The target is a pectate lyase from Chitinophaga sp. CF418.

Target sequence: MGDGSQAEDQKPIFRLENGAVLKNVKIGAPGCDGVHVYGNATLENVQWPDVGEDAMTLKSKGTVTLTNCVAQKAYDKILQINADGTIILNNFKATTFGKVLRTNGSGQYAVTVTINGGTFSGGTNIVCTESVNLRVRYRNITTSSVTKLWEVPNSSQVSTY

Starting minibinder sequence: QAEENYELLKTGIENFRQQDQESFEIKYPASMQIDLERLQKEFPELKITLEKKKNSQTLTVSK

Predicted starting complex, target first:
Amino acid sequence: MGDGSQAEDQKPIFRLENGAVLKNVKIGAPGCDGVHVYGNATLENVQWPDVGEDAMTLKSKGTVTLTNCVAQKAYDKILQINADGTIILNNFKATTFGKVLRTNGSGQYAVTVTINGGTFSGGTNIVCTESVNLRVRYRNITTSSVTKLWEVPNSSQVSTY
Amino acid sequence: QAEENYELLKTGIENFRQQDQESFEIKYPASMQIDLERLQKEFPELKITLEKKKNSQTLTVSK
Repeated sequence: MGDGSQAEDQKPIFRLENGAVLKNVKIGAPGCDGVHVYGNATLENVQWPDVGEDAMTLKSKGTVTLTNCVAQKAYDKILQINADGTIILNNFKATTFGKVLRTNGSGQYAVTVTINGGTFSGGTNIVCTESVNLRVRYRNITTSSVTKLWEVPNSSQVSTY
Repeated sequence: QAEENYELLKTGIENFRQQDQESFEIKYPASMQIDLERLQKEFPELKITLEKKKNSQTLTVSK
């Protein structure tokens, strides 16, 4: 996956940009940065059986929709957010994780997170952010053994719909 | 641009080749330069097709 150059330390398996759609793939190479997204993208039936560091990183402002995706064994985080955006999770399954969604701690990113169905078991947080500009809305989730679902500055940032 | 796109697609297809899945697809903007012939030559055992439309193109890879 990498060749030892400084650029290859951050190589993704897939780079999605400008509305790209990735469907029906299992990403089985821990130690790479998984999927990098620039702008808008759709991931459908994508599986990360052993995430490692990051399954997906939002690199520039956009709307990313993940439908019927599964992520397991995320040492730190599954979805890394490094830009403003909208993240939509439809029927998302996460097991054995640190954080499902984490914003970069260097910014007050304006992010809307919609969770429309999901199963979250064995982790620390579903959302972890220092941004007061992030909003979560969720419905139809099942959780077990998650230490604190929403690690956010103000509880008003999270609501059901 | 064309070379960077080729290297990125090669990495994704190499990942797919190691999995037990039969096919995957990825849809890109029509403006993305995709060298289908070079990809097919690199992976002669796979069926790689590219369907082009006005605003998009879809790469399908199957075993």

All structures and binding outcomes described here are computed predictions, not experimental measurements.

## Variant 1: Q21H

In a binder loop, Gln21 hydrogen-bonds to the backbone of target Asn24 and Lys26 and rests against Val25 and Lys26. With Q21H, the design is expected to be a much weaker binder, and the starting design remains the incumbent. No reliable bound arrangement emerges. A rigid imidazole may be unable to reproduce the amide's hydrogen-bonding geometry.

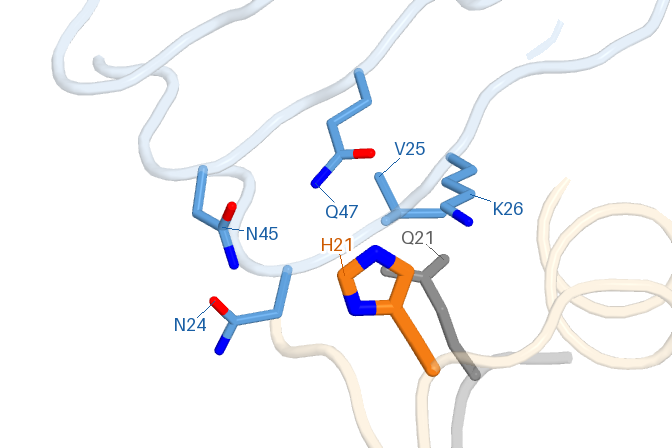
Q21H near target Asn24, Val25 and Lys26, with the old side chain in gray, the new one in orange and target residues in blue. Each close-up shows one of several predicted models, with close polar atoms joined by dashes; some don't hold up in repeat predictions, and the text doesn't count them.

## Variant 2: N15S

Asn15, in the binder's first helix, touches target Ile13 and hydrogen-bonds to the backbone of Lys26 and Gly28. N15S is predicted to weaken binding sharply. Serine keeps the Ile13 contact but loses the hydrogen bonds, probably because its hydroxyl cannot reach as far as the amide.

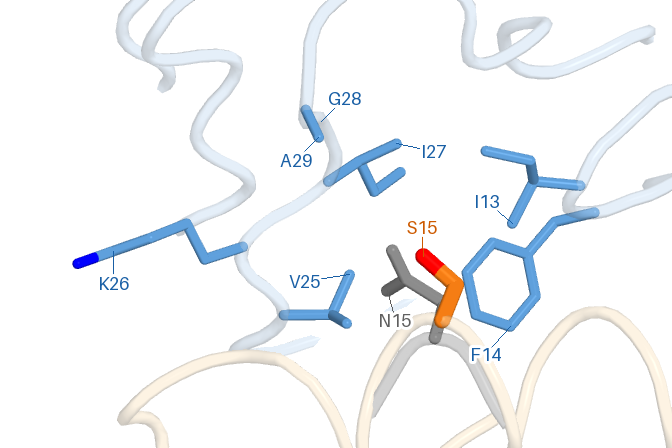
N15S beside target Ile13, Lys26 and Gly28.

## Variant 3: P29N

Pro29 ends the binder's first strand and leans on target Asn18. P29N is predicted to strengthen binding, and this variant becomes the incumbent. Asn29 has no lasting contact with the target, and binder Tyr28 loses touch with target Ala20. The contacts do not explain the gain, though removing proline might relax the strand's backbone.

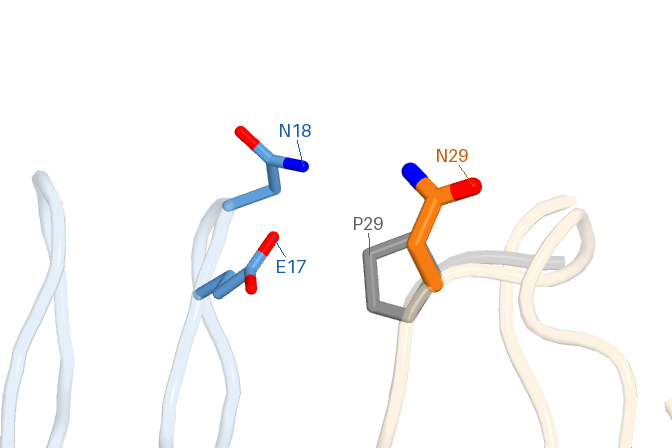
P29N near target Glu17 and Asn18.

## Variant 4: F24E

On the same binder strand, Phe24 lies against target Phe14, Leu22 and Val25. The F24E variant is expected to be a far weaker binder than the incumbent. The model finds no convincing placement for it, plausibly because burying a carboxylate among nonpolar side chains is costly.

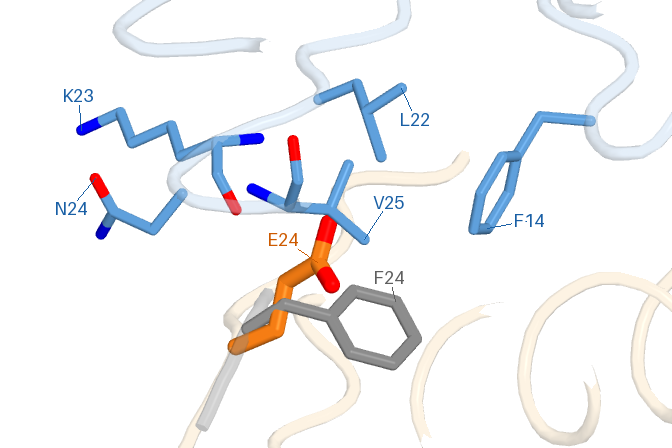
F24E, laid onto the incumbent's pose, near target Phe14, Leu22 and Val25.

## Variant 5: E25D and Y28F

Binder Glu25 lies alongside target Lys23, forming a backbone hydrogen bond and a salt bridge, while binder Tyr28 only grazes target Arg15. Together, E25D and Y28F are predicted to weaken binding greatly. The bound arrangement becomes uncertain. Aspartate is shorter and less suited to strands than glutamate, but its effect cannot be separated from the loss of the tyrosine hydroxyl.

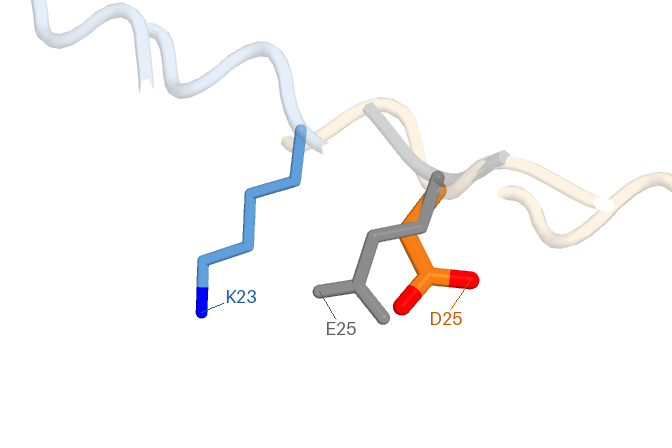
E25D, laid onto the incumbent's pose, beside target Lys23.

## Variant 6: S23D

Ser23, in the binder's first strand, just brushes target Asn24. S23D yields what is expected to be a weaker binder. Aspartate makes the same marginal contact, so the interface offers no explanation; its low strand propensity is one possibility.

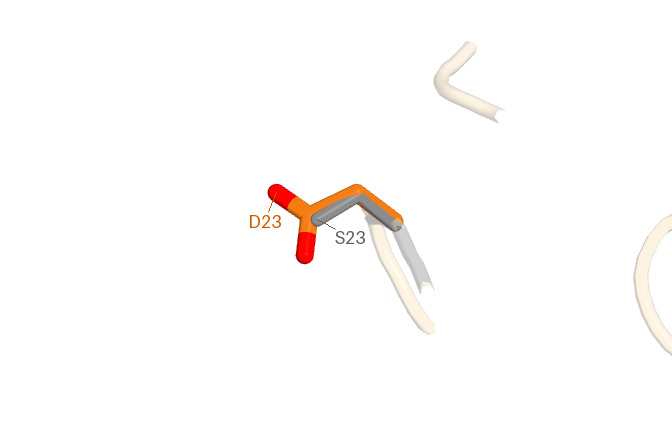
S23D, with no target residue close enough to be drawn.

## Variant 7: I26R and N29A

Ile26 on the binder strand nestles against target Leu16 and Leu22, whereas Asn29 has no steady partner. Combining I26R with N29A is predicted to weaken binding severely. No dependable pose is found. A charge facing the leucines is the likelier cause, although neither mutation is tested alone.

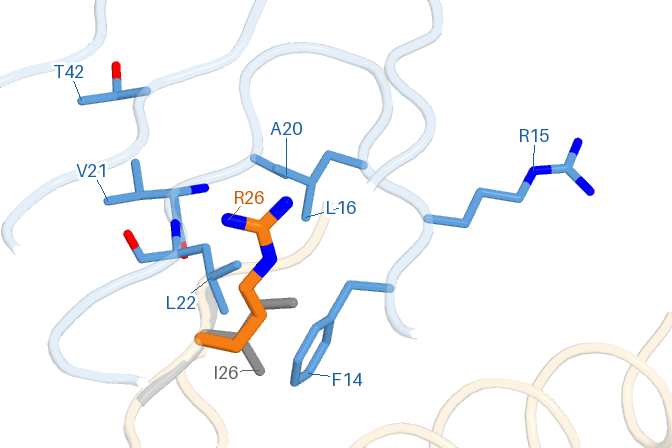
I26R, laid onto the incumbent's pose, near target Leu16 and Leu22.

## Variant 8: M32Y

Met32 sits in a binder loop beyond the strand and makes no persistent target contact. With M32Y, the design is expected to be a stronger binder, and it becomes the incumbent, retaining P29N. Tyr32 rests against target Glu17. Its broad ring probably extends the interface by covering part of that loop residue.

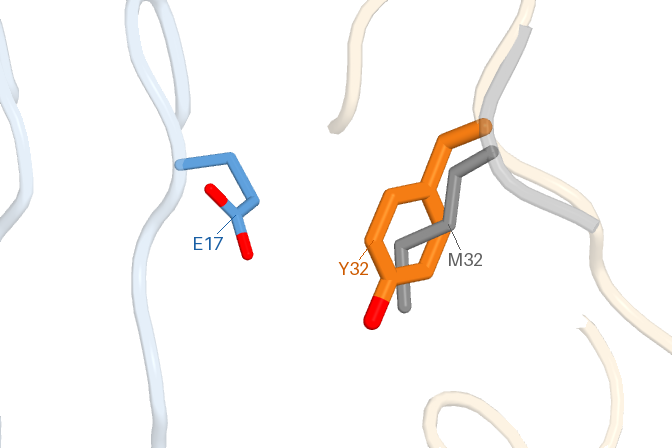
M32Y beside target Glu17.

## Variant 9: Y28T

Binder Tyr28, late in the strand, has only a glancing contact with target Arg15. Y28T is predicted to weaken binding. Threonine makes no steady target contact. So small a change explains little, though the ring may also help support the binder's own fold.

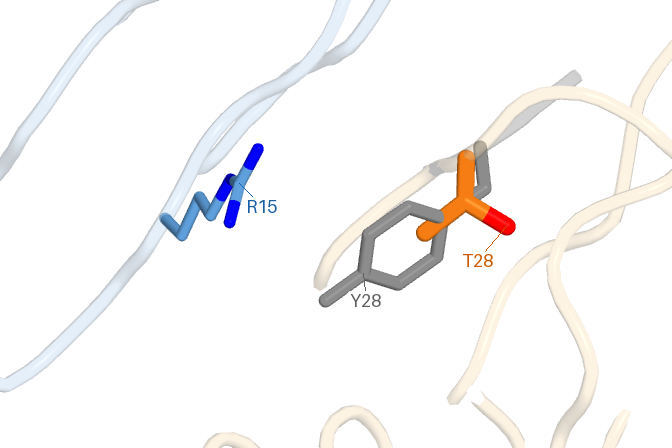
Y28T near target Arg15.

## Variant 10: Q19I

Gln19, in the loop after the binder's first helix, lies against target Lys26. A much weaker binder is expected from Q19I. Isoleucine still touches Lys26, but binder Asp20 loses its salt bridge to that lysine and Gln21 stops resting on it. Binder Phe24 also leaves target Leu22, while Leu8 gains target Pro12. The β-branched side chain may distort the loop and shift its neighbors.

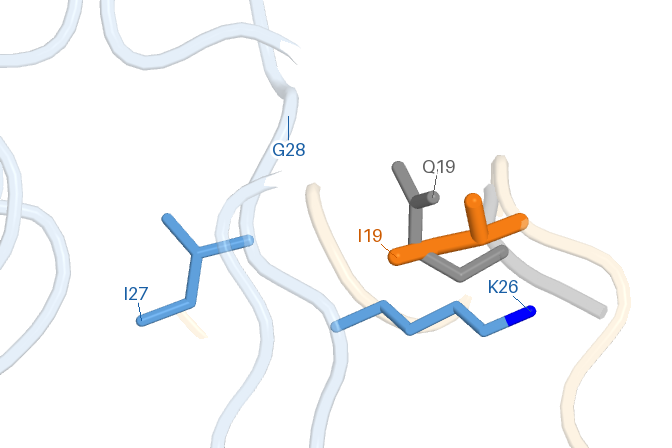
Q19I beside target Lys26, Ile27 and Gly28.

## Variant 11: I26V

I26V removes one carbon from the binder isoleucine that touches target Leu16 and Leu22. This mutation is predicted to weaken binding substantially. Valine reaches Leu22 but not Leu16. Binder Leu8 picks up target Pro12, but Phe24 loses target Leu22 and Gly12 loses its backbone hydrogen bond to target Ile13. Underfilling this spot seems to shift the whole binder.

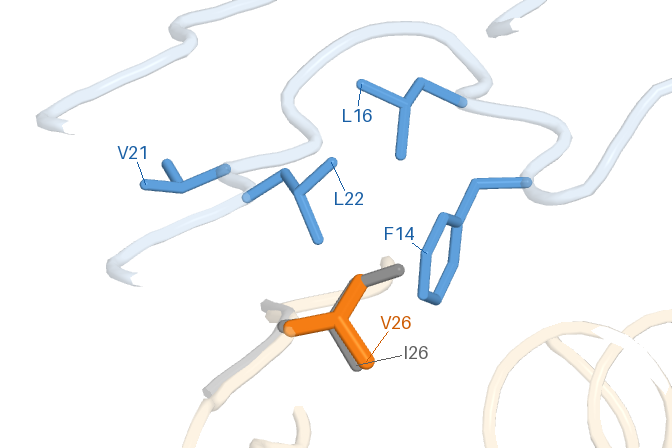
I26V near target Leu16 and Leu22.

## Variant 12: F24Y

F24Y adds a hydroxyl to the binder ring that meets target Phe14, Leu22 and Val25. Predicted binding is essentially unchanged, and the incumbent stays. Tyrosine keeps the same partners, suggesting that the ring does the work and the hydroxyl is merely tolerated.

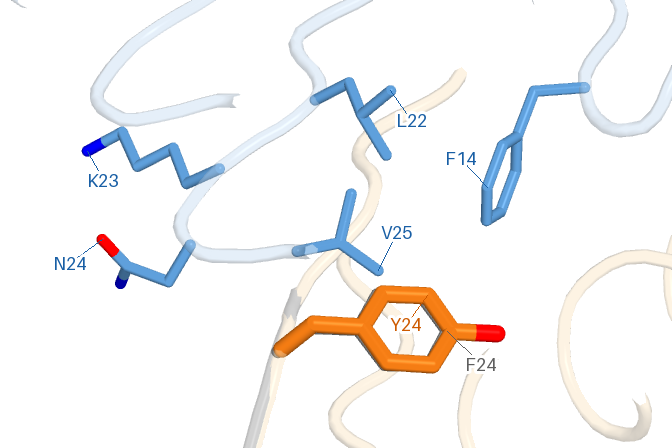
F24Y against target Phe14, Leu22 and Val25.

## Variant 13: N15L

N15L puts a similarly sized hydrocarbon in place of the binder amide that touches target Ile13 and bonds to the backbone of Lys26 and Gly28. The result is expected to be a much weaker binder. Leucine contacts target Ile13 and Ile27, but its side chain cannot hydrogen-bond. Binder Leu8, Gln19 and Ile26 gain contacts, while Gly12 loses its bond to target Ile13 and Phe24 loses target Leu22. Taken with N15S, this suggests that the site needs both reach and polarity.

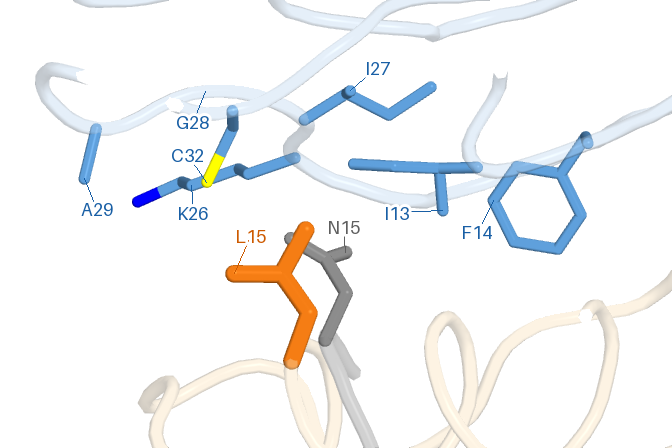
N15L near target Ile13, Lys26, Ile27 and Gly28.

## Variant 14: K27Y

Binder Lys27 rests on target Val21 and pairs with it through a backbone hydrogen bond. K27Y is predicted to weaken binding markedly. Tyrosine preserves both interactions, but binder Glu25 loses its salt bridge to target Lys23. The ring may disturb this face of the paired strands, though that loss alone may not explain so large an effect.

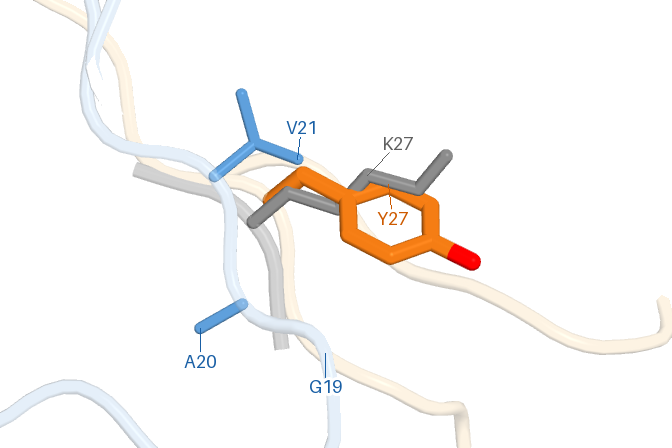
K27Y beside target Gly19, Ala20 and Val21.

## Variant 15: I26A

I26A cuts binder Ile26, the partner of target Leu16 and Leu22, back to a methyl group. This variant is expected to be a far weaker binder. Alanine only skims target Val21 and Leu22, and the changes at binder Leu8, Gly12 and Phe24 repeat those seen with valine. Enough nonpolar bulk to reach Leu16 appears to matter.

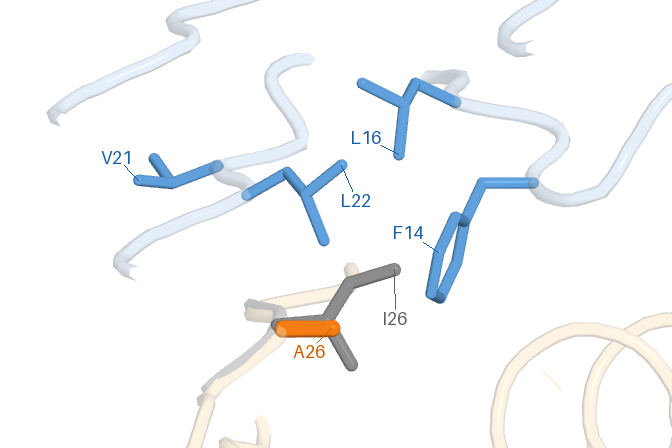
I26A near target Leu16, Val21 and Leu22.

## Variant 16: L8K

In the binder's first helix, Leu8 lies along target Arg15. A large weakening of binding is predicted for L8K. Lysine still touches Arg15, but it brings a positive charge beside another, so repulsion is a likely cause.

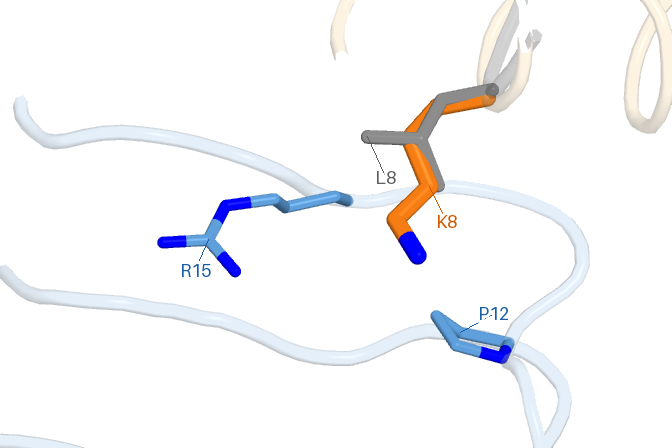
L8K near target Pro12 and Arg15.

## Variant 17: L8I and Q21N

Binder Leu8 touches target Arg15, while binder Gln21 now hydrogen-bonds to the backbone of target Asn24 and contacts Val25 and Lys26. L8I and Q21N together are predicted to strengthen binding, making this variant the incumbent.

Ile8 meets target Pro12 and Phe14 as well as Arg15. Asn21 keeps the Asn24 bond and the Lys26 contact but leaves Val25. Binder Asn15 settles against target Ile27 and Gly28 and trades its hydrogen bond to the Lys26 backbone for one to Pro30, while binder Thr11 and Gly12 lose target Ile13. The helix seems to reseat itself, but neither mutation can be credited alone.

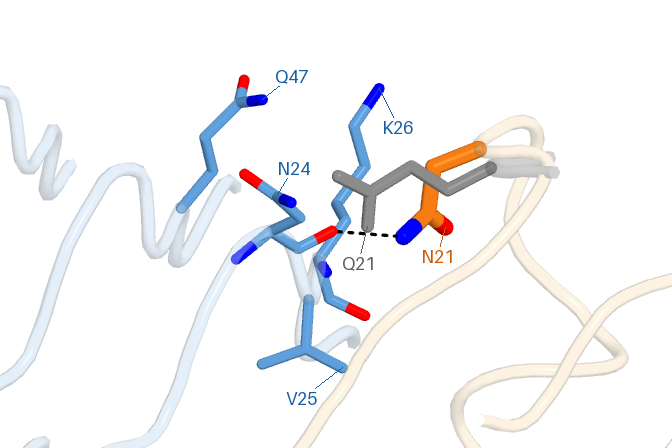
Q21N near target Asn24, Val25 and Lys26.

## The resulting design

The best design overall carries L8I, Q21N, P29N and M32Y. It is expected to be a much stronger binder than the starting design, and its interface is modelled with confidence.

Final sequence: QAEENYEILKTGIENFRQQDNESFEIKYNASYQIDLERLQKEFPELKITLEKKKNSQTLTVSK

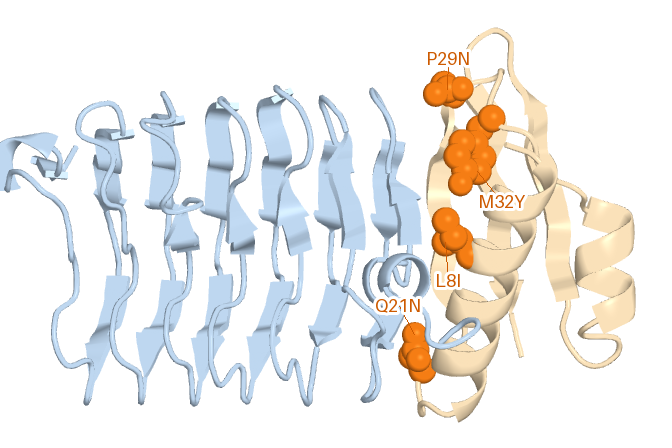
The final complex, with the target in pale blue, the binder in pale orange and side chains that differ from the start as orange spheres.

## What this target wants

The predictions favor a binder strand that pairs with the backbone of target Val21 and Lys23, using Lys27 and Glu25. That strand should offer an aromatic ring at position 24, either phenylalanine or tyrosine, to target Phe14 and Val25, and an isoleucine at 26 to target Leu16 and Leu22.

On the binder's helix and following loop, they favor amides at 15 and 21 that can hydrogen-bond to the target backbone, with Gln19 and Asp20 engaging target Lys26. Position 8 suits a nonpolar side chain facing target Pro12, Phe14 and Arg15. At the far end of the interface, tyrosines at 28 and 32 are favored, the latter against target Glu17, as is asparagine over proline at 29.

The predictions argue against charge at binder position 24 and probably 26, smaller side chains at 26, lysine at 8, and replacing the amides at 15, 19 or 21 with the other chemistries tried. Aspartate at 23 and tyrosine at 27 are also disfavored, even though both keep their direct contacts.